# Side-chain replacements in a minibinder for an ATP-grasp protein

The target was an ATP-grasp domain-containing protein from Actinomycetes.

Target sequence: MGRVSPAQVLALGPRPTGTGELLAAAARRRGMRVAALPRDLAGAPPGGCHYQGGPLFAEQVAGPLEVALLDPPGDWPAVLPRALTGRRVRTAPLGEARALTRPAFVKPAGGKEFPARVYPDGAALPGGPPPELPVLIADPVVWVAEFRLFVLDGRVRAGSRYSSFGRLDAVPLHRDPLGPAALAFAGRLLAGHAPTLPSAVVLDVGLMRPDGDAVERWAAVEANMAWFSGCYAADPDRVLDVVLRSAGPRRDLRGDDRRFVRPAAP

Starting binder sequence: MELTIPEQVRRVLRNFWEDSDHEELMRLREEVEDIEAGRLVFLALARELLEDRGVDADPDEDEDLKPIVDLFFRWIREFRR

Structure prediction before any mutation:
């Protein structure tokens, strides 16, 4: 009387990555097939696919493969209470940021049109992108440590430290001395704010020093699409659960996730 | 509207930057601290396009192409998140 579910497909973007290889192996361990796009597009039938890879290729295949891609809001850190960000974060058009006269952290809201960093003033921002481009502007802070957390249904499924003082430092969450504190902070954040995020998402949190002589505190760094996030030292079998939800068959889309679906390209 | 060769190179390198996840960029930055390793990725991408277009130019020396390669090399060195 049992039923055998059809095998699902993990479709990978065209360029091999370390995370893509780890997730391909994890997918195969659970009996999924892996398709390397675009070469293997015919092997990735509509309605049966998940996606991991970059956003530029994702926009080309989400329609044909009927994949719903879940994005957190590009301005997510700006809508959180100051108690959770530990710093001022606001949205503005890039043209306003170009008029800044003091150092500020500036990044594109939701995109990568220019490098995210502290700029000494607005004149240092690049001139190419249009002045109406949405950006985030934040107070400069020092990040002592940063942790990547893969969140599913409001709970951390897997995680890794990824940075110490801005340098790559990948440590599995369960072996990191700060791991319990990162999880405790994420738990508090998610208890109050999980509905502001898709059901499957990457949440980056960190231990920071505000500018000046401030005590270290935990704060939200940003949220990212799980289908376009490196796993660092997180367990790829657990990471895969989050990736599969974050980019899966449109027919399986949860009602609570509908408002986070990446728009189709025009 | 036809893109010039420098514009095509810029698009290829920009697409690589935009389509690389944070871990990829962090690991590339680690290699960039070795003076030549990070440039090799951007040079290889540019050379692949130039070969495909039949263009005989060195992106590491050409006056229109080198600044484009240098821009993305600088982006890898400068980003902080």
């Amino acid at each position: 009387m049992g039923r055998v579910s059809p095998a699902q497909v993990l479709a990978l973007g065209p360029r091999p990555t370390g995370t893509g290889e780890l997730l391909a192996a994890a997918a195969r361990r659970r009996g999924m097939r892996v398709a390397a796009l675009p070469r293997d597009l015919a092997g990735a039938p509509p309605g049966g696919c998940h996606y991991q890879g970059g956003p530029l290729f994702a926009e080309q295949v989400a329609g044909p493969l009927e994949v719903a891609l879940l994005d957190p809001p590009g301005d997510w850190p700006a809508v959180l209470p100051r108690a959770l960000t530990g710093r001022r974060v606001r949205t503005a058009p890039l043209g306003e940021a170009r008029a800044l006269t003091r150092p500020a952290f500036v990044k594109p809201a939701g995109g990568k049109e220019f490098p995210a960093r502290v700029y000494p003033d607005g004149a240092a921002l690049p001139g190419g992108p249009p002045p109406e481009l949405p950006v985030l502007i934040a107070d400069p802070v020092v990040w002592v440590a940063e942790f990547r957390l893969f969140v599913l249904d409001g709970r951390v499924r897997a995680g890794s430290r990824y940075s110490s003082f801005g340098r790559l430092d990948a440590v599995p969450l369960h072996r990191d001395p700060l791991g319990p504190a990162a999880l405790a902070f994420a738990g508090r954040l998610l208890a109050g704010h999980a509905p502001t995020l898709p059901s499957a998402v990457v949440l980056d949190v960190g231990l920071m020093r505000p500018d000046g002589d401030a005590v270290e505190r935990w704060a939200a760094v940003e949220a990212n699409m799980a289908w376009f996030s490196g796993c660092y030292a997180a367990d790829p079998d657990r990471v895969l659960d989050v990736v599969l939800r974050s980019a899966g068959p449109r027919r399986d889309l949860r009602g609570d996730d509908r408002r986070f679906v990446r728009p189709a390209a025009p | 509207m036809e893109l010039t060769i420098p514009e095509q190179v810029r698009r290829v390198l920009r697409n690589f930057w935009e389509d690389s996840d944070h871990e990829e960029l962090m690991r590339l930055r680690e290699e960039v601290e070795d003076i030549e390793a990070g440039r090799l990725v951007f040079l290889a991408l540019a050379r692949e396009l130039l070969e495909d277009r039949g263009v005989d130019a060195d992106p590491d020396e050409d006056e229109d192409l080198k600044p484009i390669v240098d821009l993305f090399f600088r982006w890898i060195r400068e980003f902080r998140r």

All structures and binding outcomes described here came from computational prediction, and none was measured.

## Helices 1 and 2 and the adjoining loop

The first variant combined p.Met26Leu and p.Glu33Asp in binder helix 2. Met26 had packed against target Leu168, and Glu33 had formed a salt bridge with target Arg167. This was a far poorer predicted binder than the starting design, with no reliable pose. Conservative replacements still alter geometry: aspartate has less reach than glutamate, and leucine is branched where methionine is flexible. Either difference could have mattered.

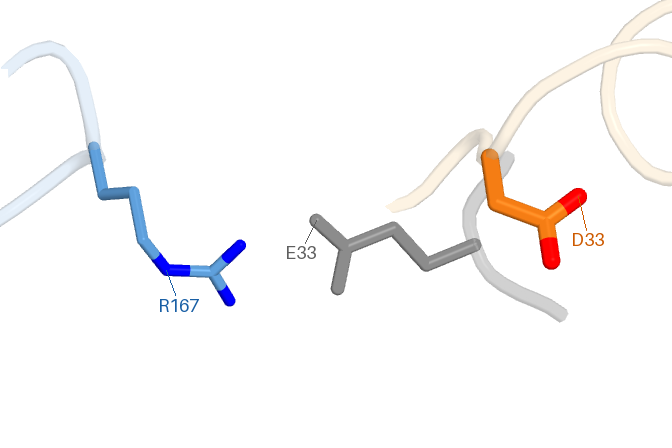
The p.Glu33Asp replacement near target Arg167, overlaid on the earlier pose, with the old side chain gray, the new one orange and target residues blue. These views use one predicted model apiece and draw its polar contacts as dashes; the text counts only contacts that most of the models share.

Next came p.Glu18Ile in helix 1 and p.Leu25Ala in helix 2. Glu18 had rested on target Lys112, which Leu25 only grazed. The result was a much poorer predicted binder that could not be placed confidently. Losing an acid beside the lysine may have hurt, as may shrinking a leucine that perhaps supported the binder's fold.

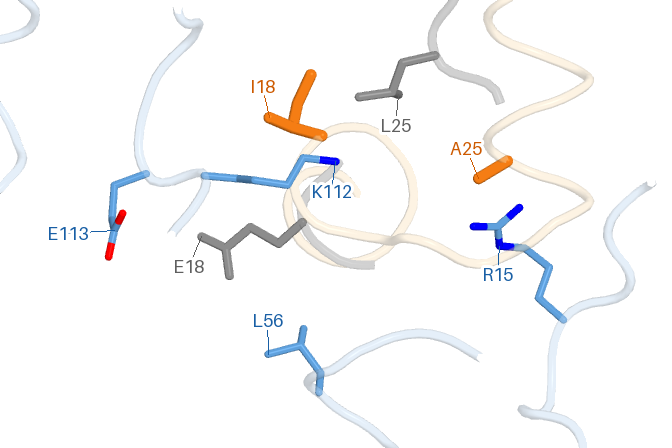
The p.Glu18Ile and p.Leu25Ala replacements on the earlier pose, with target Arg15, Leu56, Lys112 and Glu113.

The replacements p.Ser20Thr and p.Arg81Met altered the loop after helix 1 and the C-terminus. Ser20 had hydrogen-bonded to target Arg15 and, through its backbone, to target Lys112, while Arg81 had packed on target Phe105 and Val221. The variant was neither a better nor a poorer predicted binder, so the starting design remained the running best. Thr20 kept both bonds, consistent with its retained hydroxyl, whereas Met81 only brushed target Arg117 and Val118. Other changes may have balanced out: binder Glu24 lost its salt bridge to target Arg15, while binder Arg80 gained one to target Glu146.

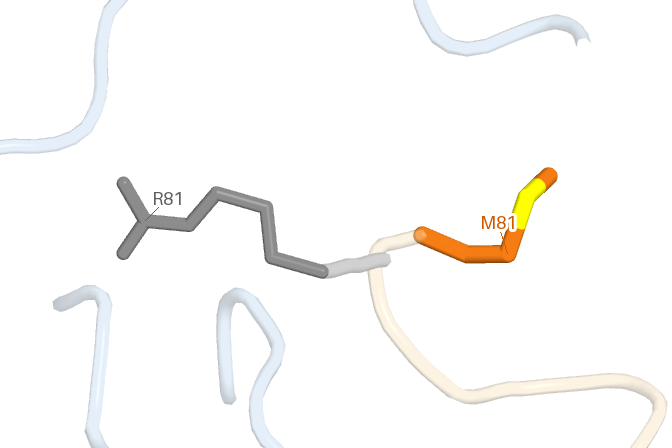
The p.Arg81Met replacement, with the old binder overlaid on the new pose and no target residue near enough to draw.

## Helix 2 beside target Tyr232

Neighbouring acids changed in p.Glu23Ala and p.Glu24Lys. Glu23 had hydrogen-bonded to target Thr19 and the backbone of Cys231 and Tyr232, and had packed on Gly230 and Tyr232. Glu24 had paired with target Arg15 and lain against Thr17. A far poorer predicted binder resulted, lacking any dependable pose. Alanine cannot make side-chain hydrogen bonds, and lysine would bring positive charge toward Arg15, so both were plausible causes.

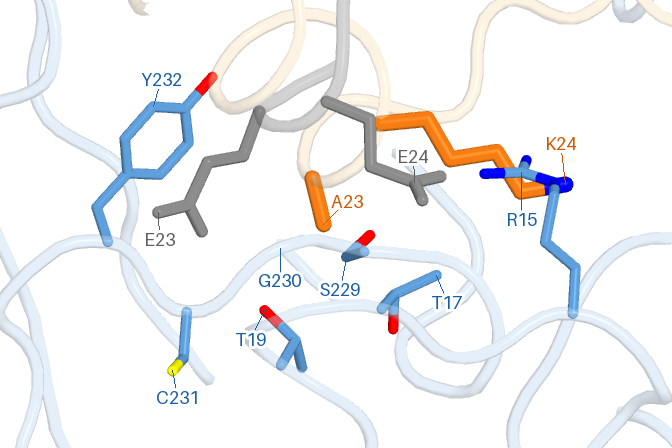
The p.Glu23Ala and p.Glu24Lys replacements on the earlier pose, with target Arg15, Thr17, Thr19 and Ser229 through Tyr232.

Another variant joined p.Glu23Asp, at the centre of that network, to p.Arg29Phe, whose arginine had hydrogen-bonded to the backbone of target Gly166. It was a poorer predicted binder, and its pose moved. Asp23 touched only target Tyr232, Phe29 found no lasting partner, and binder Trp17 and Ser20 lost their backbone bonds to target Lys112. Shorter reach at position 23 or loss of the donor at 29 could have let the binder slide.

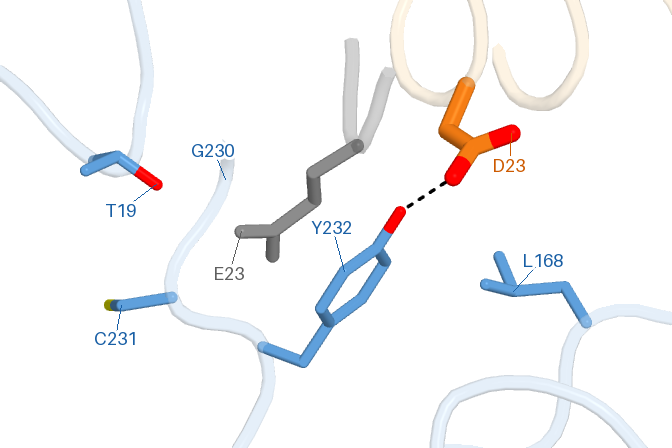
The p.Glu23Asp replacement with target Thr19, Leu168, Gly230, Cys231 and Tyr232.

In p.His22Asp and p.Arg29Leu, a histidine that lightly touched target Arg148 and Tyr232 was replaced along with the arginine bonded to target Gly166. This proved a much poorer predicted binder, and no trustworthy pose emerged. Leucine cannot donate a side-chain hydrogen bond, and Asp22 may have been repelled by nearby target Glu222.

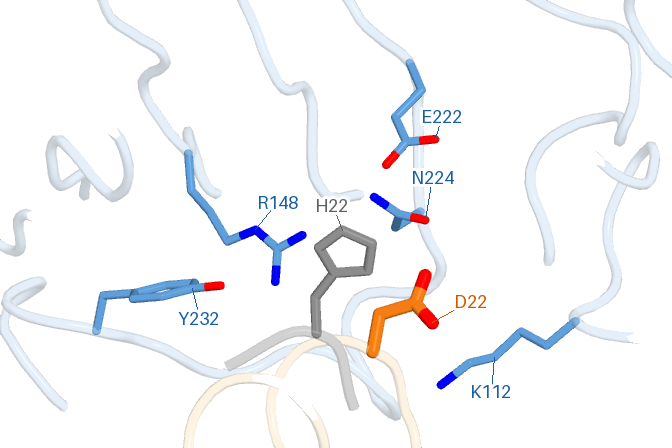
The p.His22Asp replacement on the earlier pose, with target Lys112, Arg148, Glu222, Asn224 and Tyr232.

## The binder's tail and the patch around target Arg15

The pair p.Glu33Gly and p.Arg81Glu removed the partner of target Arg167 and reversed the charge of the residue lying on target Phe105 and Val221. The variant was a far poorer predicted binder, without a credible pose. Glycine forfeits the salt bridge and tends to destabilize helices. Methionine had been tolerated at position 81, so arginine there seemed dispensable, although an acid could still have been harmful.

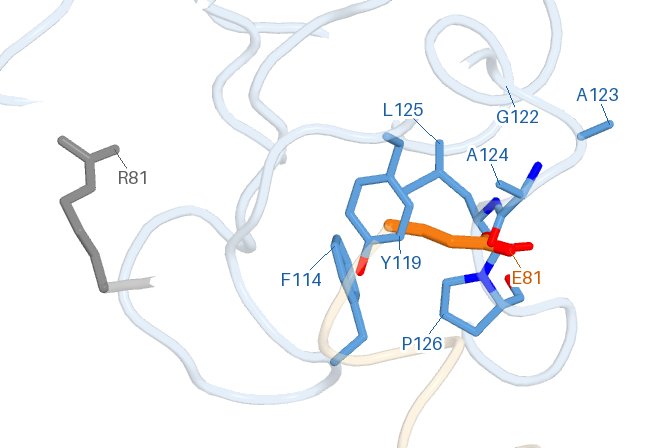
The p.Arg81Glu replacement on the earlier pose, with target Phe114, Tyr119 and Gly122 through Pro126.

With p.Phe16Leu and p.Asp21Ala, attention fell on helix 1 and the following loop. Phe16 had packed on target Arg15, and Asp21 on target Phe228 and Ser229. These replacements made a much poorer predicted binder whose placement was uncertain. An aromatic face can engage arginine in a way leucine cannot, and an aspartate just before a helix often stabilizes its first turn. Either loss might explain the result.

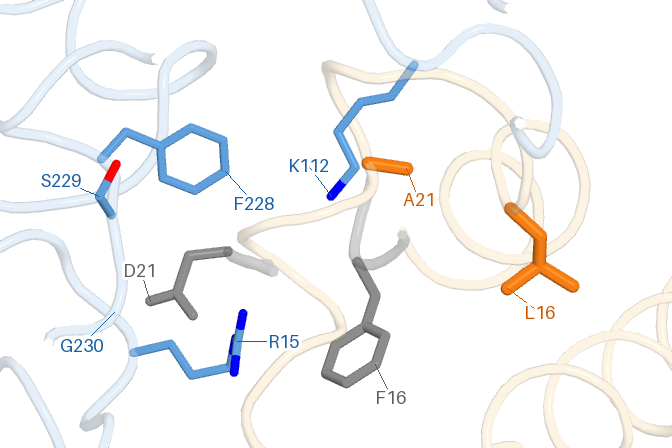
The p.Asp21Ala and p.Phe16Leu replacements on the earlier pose, with target Arg15, Lys112, Phe228, Ser229 and Gly230.

The phenylalanine on target Arg15 changed again in p.Phe16Ala, now with p.Arg80Thr. Arg80 had packed on target Arg117 and shared a backbone-to-backbone hydrogen bond with Ala116. The outcome was a far poorer predicted binder with no convincing pose. Threonine could in principle keep that bond but offers less packing surface. Both variants lacking Phe16 had fared badly, which suggested a role for the ring without proving one.

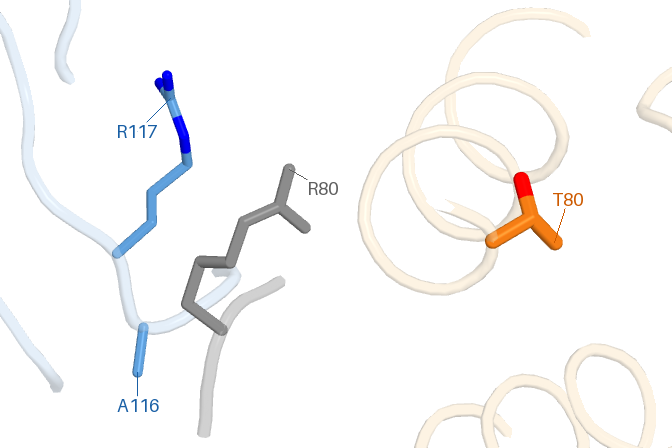
The p.Arg80Thr replacement on the earlier pose, with target Ala116 and Arg117.

## The length of helix 2, with helices 3 and 4

The following variant carried p.His22Gln and p.Arg53Gln. His22 had skimmed target Arg148 and Tyr232, while Arg53, in helix 3, had no persistent target contact. This was a better predicted binder and became the running best, so both replacements were carried forward. Gln22 packed on target Tyr162 and hydrogen-bonded to Tyr232. Binder Met26 also reached that Tyr232, and binder Phe79 settled on target Pro115. The flexible, neutral amide may have fitted well, although Gln53, still out of contact, could have helped indirectly.

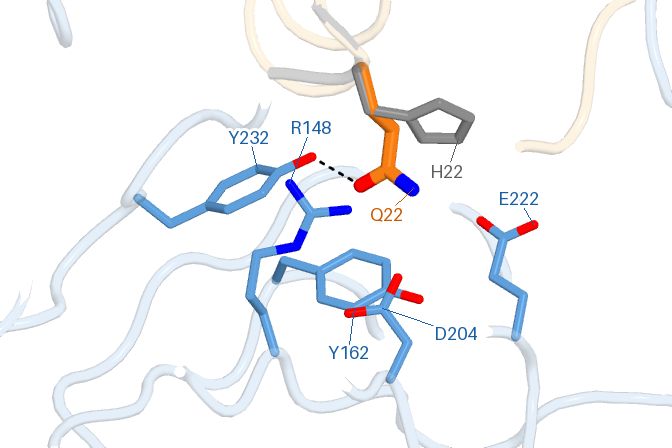
The p.His22Gln replacement with target Arg148, Tyr162, Asp204, Glu222 and Tyr232.

On this background came p.Glu23Asn and p.Glu30His. Glu23 had held its network from target Thr19 to Tyr232. Glu30 had formed a salt bridge with target Arg167, packed on Leu168 and bonded to its backbone. The variant was a comparable predicted binder, and the running best stood. Asn23 lost the bonds to target Thr19 and Cys231 but kept its packing and its bonds involving the Tyr232 backbone. His30 retained only the packing on Leu168. Neither charge seemed essential. Since asparagine is as short as aspartate, length alone was also unlikely to explain the earlier Asp23 result.

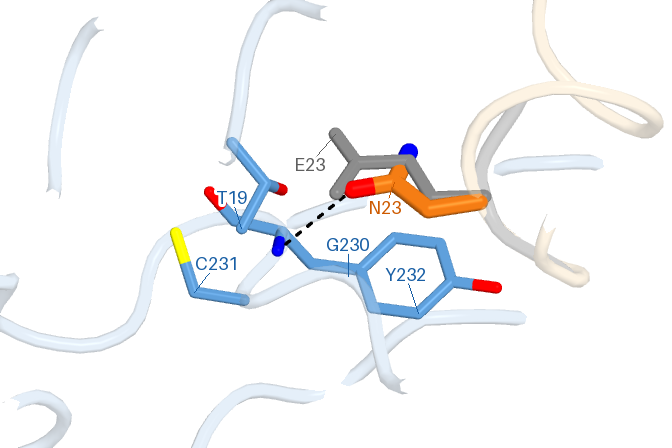
The p.Glu23Asn replacement with target Thr19, Gly230, Cys231 and Tyr232.

Then p.Arg29Phe returned, paired with p.Glu78Leu in helix 4. Arg29 had still been bonded to target Gly166, and Glu78 had made glancing contact with target Arg117. A much poorer predicted binder followed, in a displaced pose. Phe29 again had no stable contact, and Leu78 only grazed target Pro115 and Arg117. Binder Trp17 let go of target Lys112, and binder Glu18 approached the like-charged target Glu113. The recurring shift suggested that Arg29 helped position the binder, though losing the acid near Arg117 may have contributed.

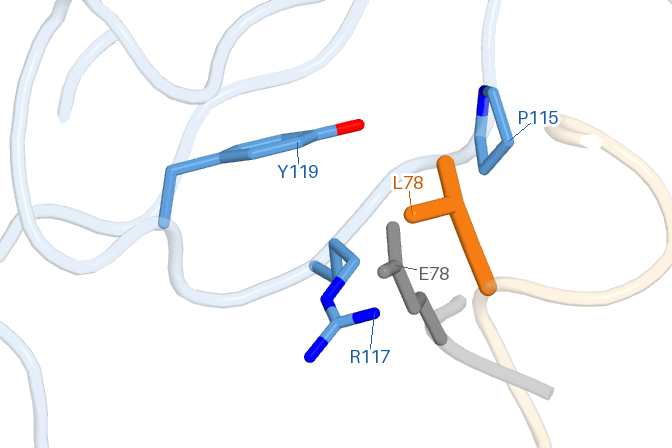
The p.Glu78Leu replacement with target Pro115, Arg117 and Tyr119.

The replacements p.Leu25Asp and p.Arg29Asp put acids in place of the leucine that brushed target Lys112 and the arginine bonded to target Gly166. This variant was a far poorer predicted binder than the running best. The pose shifted, Asp25 lay against target Thr17, and Asp29 had no steady partner. Binder Trp17 again lost target Lys112, and binder Asp21 left target Phe228. Extra negative charge may have strained an already acidic helix, besides costing the donor at position 29.

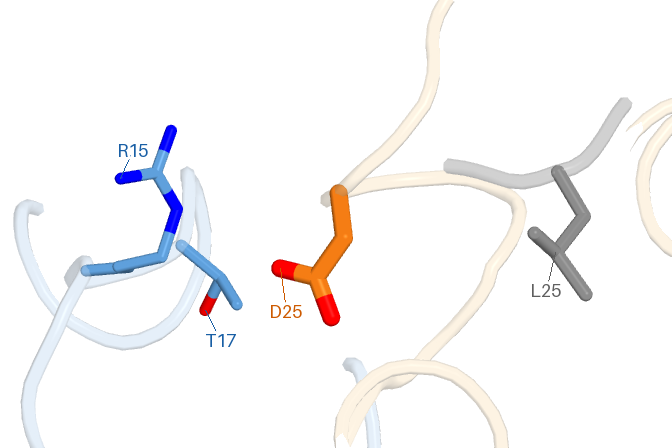
The p.Leu25Asp replacement, with the old binder overlaid on the new pose, near target Arg15 and Thr17.

In p.Gln22Phe and p.Phe79Tyr, the glutamine engaging target Tyr162 and Tyr232 changed together with the tail residue packed on target Pro115. The pair gave a better predicted binder, and both replacements entered the running best. Phe22 only lightly touched target Arg148 and Tyr232, and Tyr79 grazed target Pro115 and Ala116. An unfavourable approach between binder Arg81 and target Arg87 disappeared, but the contacts did not clearly explain the gain.

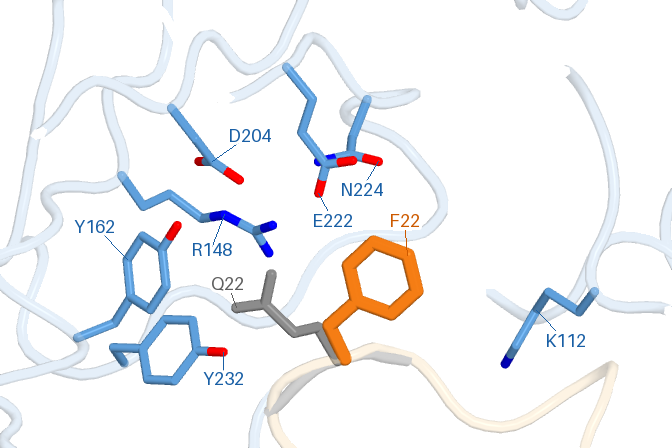
The p.Gln22Phe replacement with target Lys112, Arg148, Tyr162, Asp204, Glu222, Asn224 and Tyr232.

## The whole interface

The best design overall carried p.His22Phe, p.Arg53Gln and p.Phe79Tyr. It was a far better predicted binder than the starting design, with a confidently modelled interface.

Final binder sequence: MELTIPEQVRRVLRNFWEDSDFEELMRLREEVEDIEAGRLVFLALARELLEDQGVDADPDEDEDLKPIVDLFFRWIREYRR

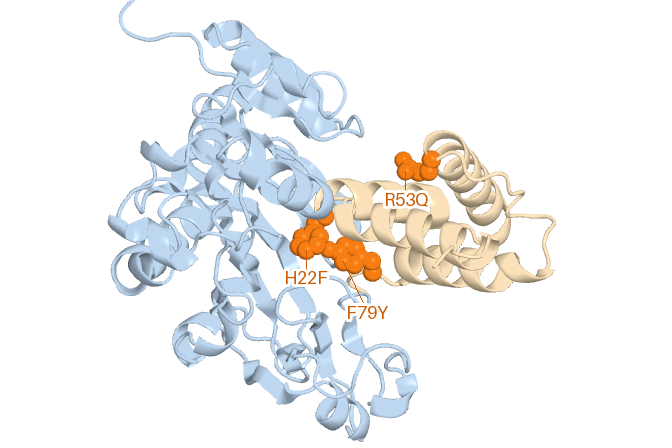
The final complex, with the target pale blue, the binder pale orange and side chains that differ from the start as orange spheres.

Because replacements always came in pairs, lessons about single positions remained inferences. Near helix 1, the predictions favored aromatic Phe16 and acidic Glu24 beside target Arg15, Trp17 against target Lys112 and Pro115, and a small hydroxyl residue at position 20. Along helix 2, they favored glutamate or asparagine at position 23 against the target's Tyr232 backbone, Met26 on target Leu168, Arg29 reaching target Gly166, and Glu33 paired with target Arg167. Position 22 did well with neutral glutamine or phenylalanine.

At the far end of the best design, Trp75 covered target Glu113 to Pro115, Glu78 paired with target Arg117, and Arg80 paired with target Glu222. The backbones of binder Arg80 and Arg81 bonded to target Ala116 and Val118, respectively.

The predictions disfavored variants that shrank Phe16, Leu25 or Glu33, placed an acid at position 22 or 81, or made position 24 basic. The most repeated warning concerned Arg29: although its bond to Gly166 could lapse without penalty, every variant that replaced the residue was a poorer predicted binder.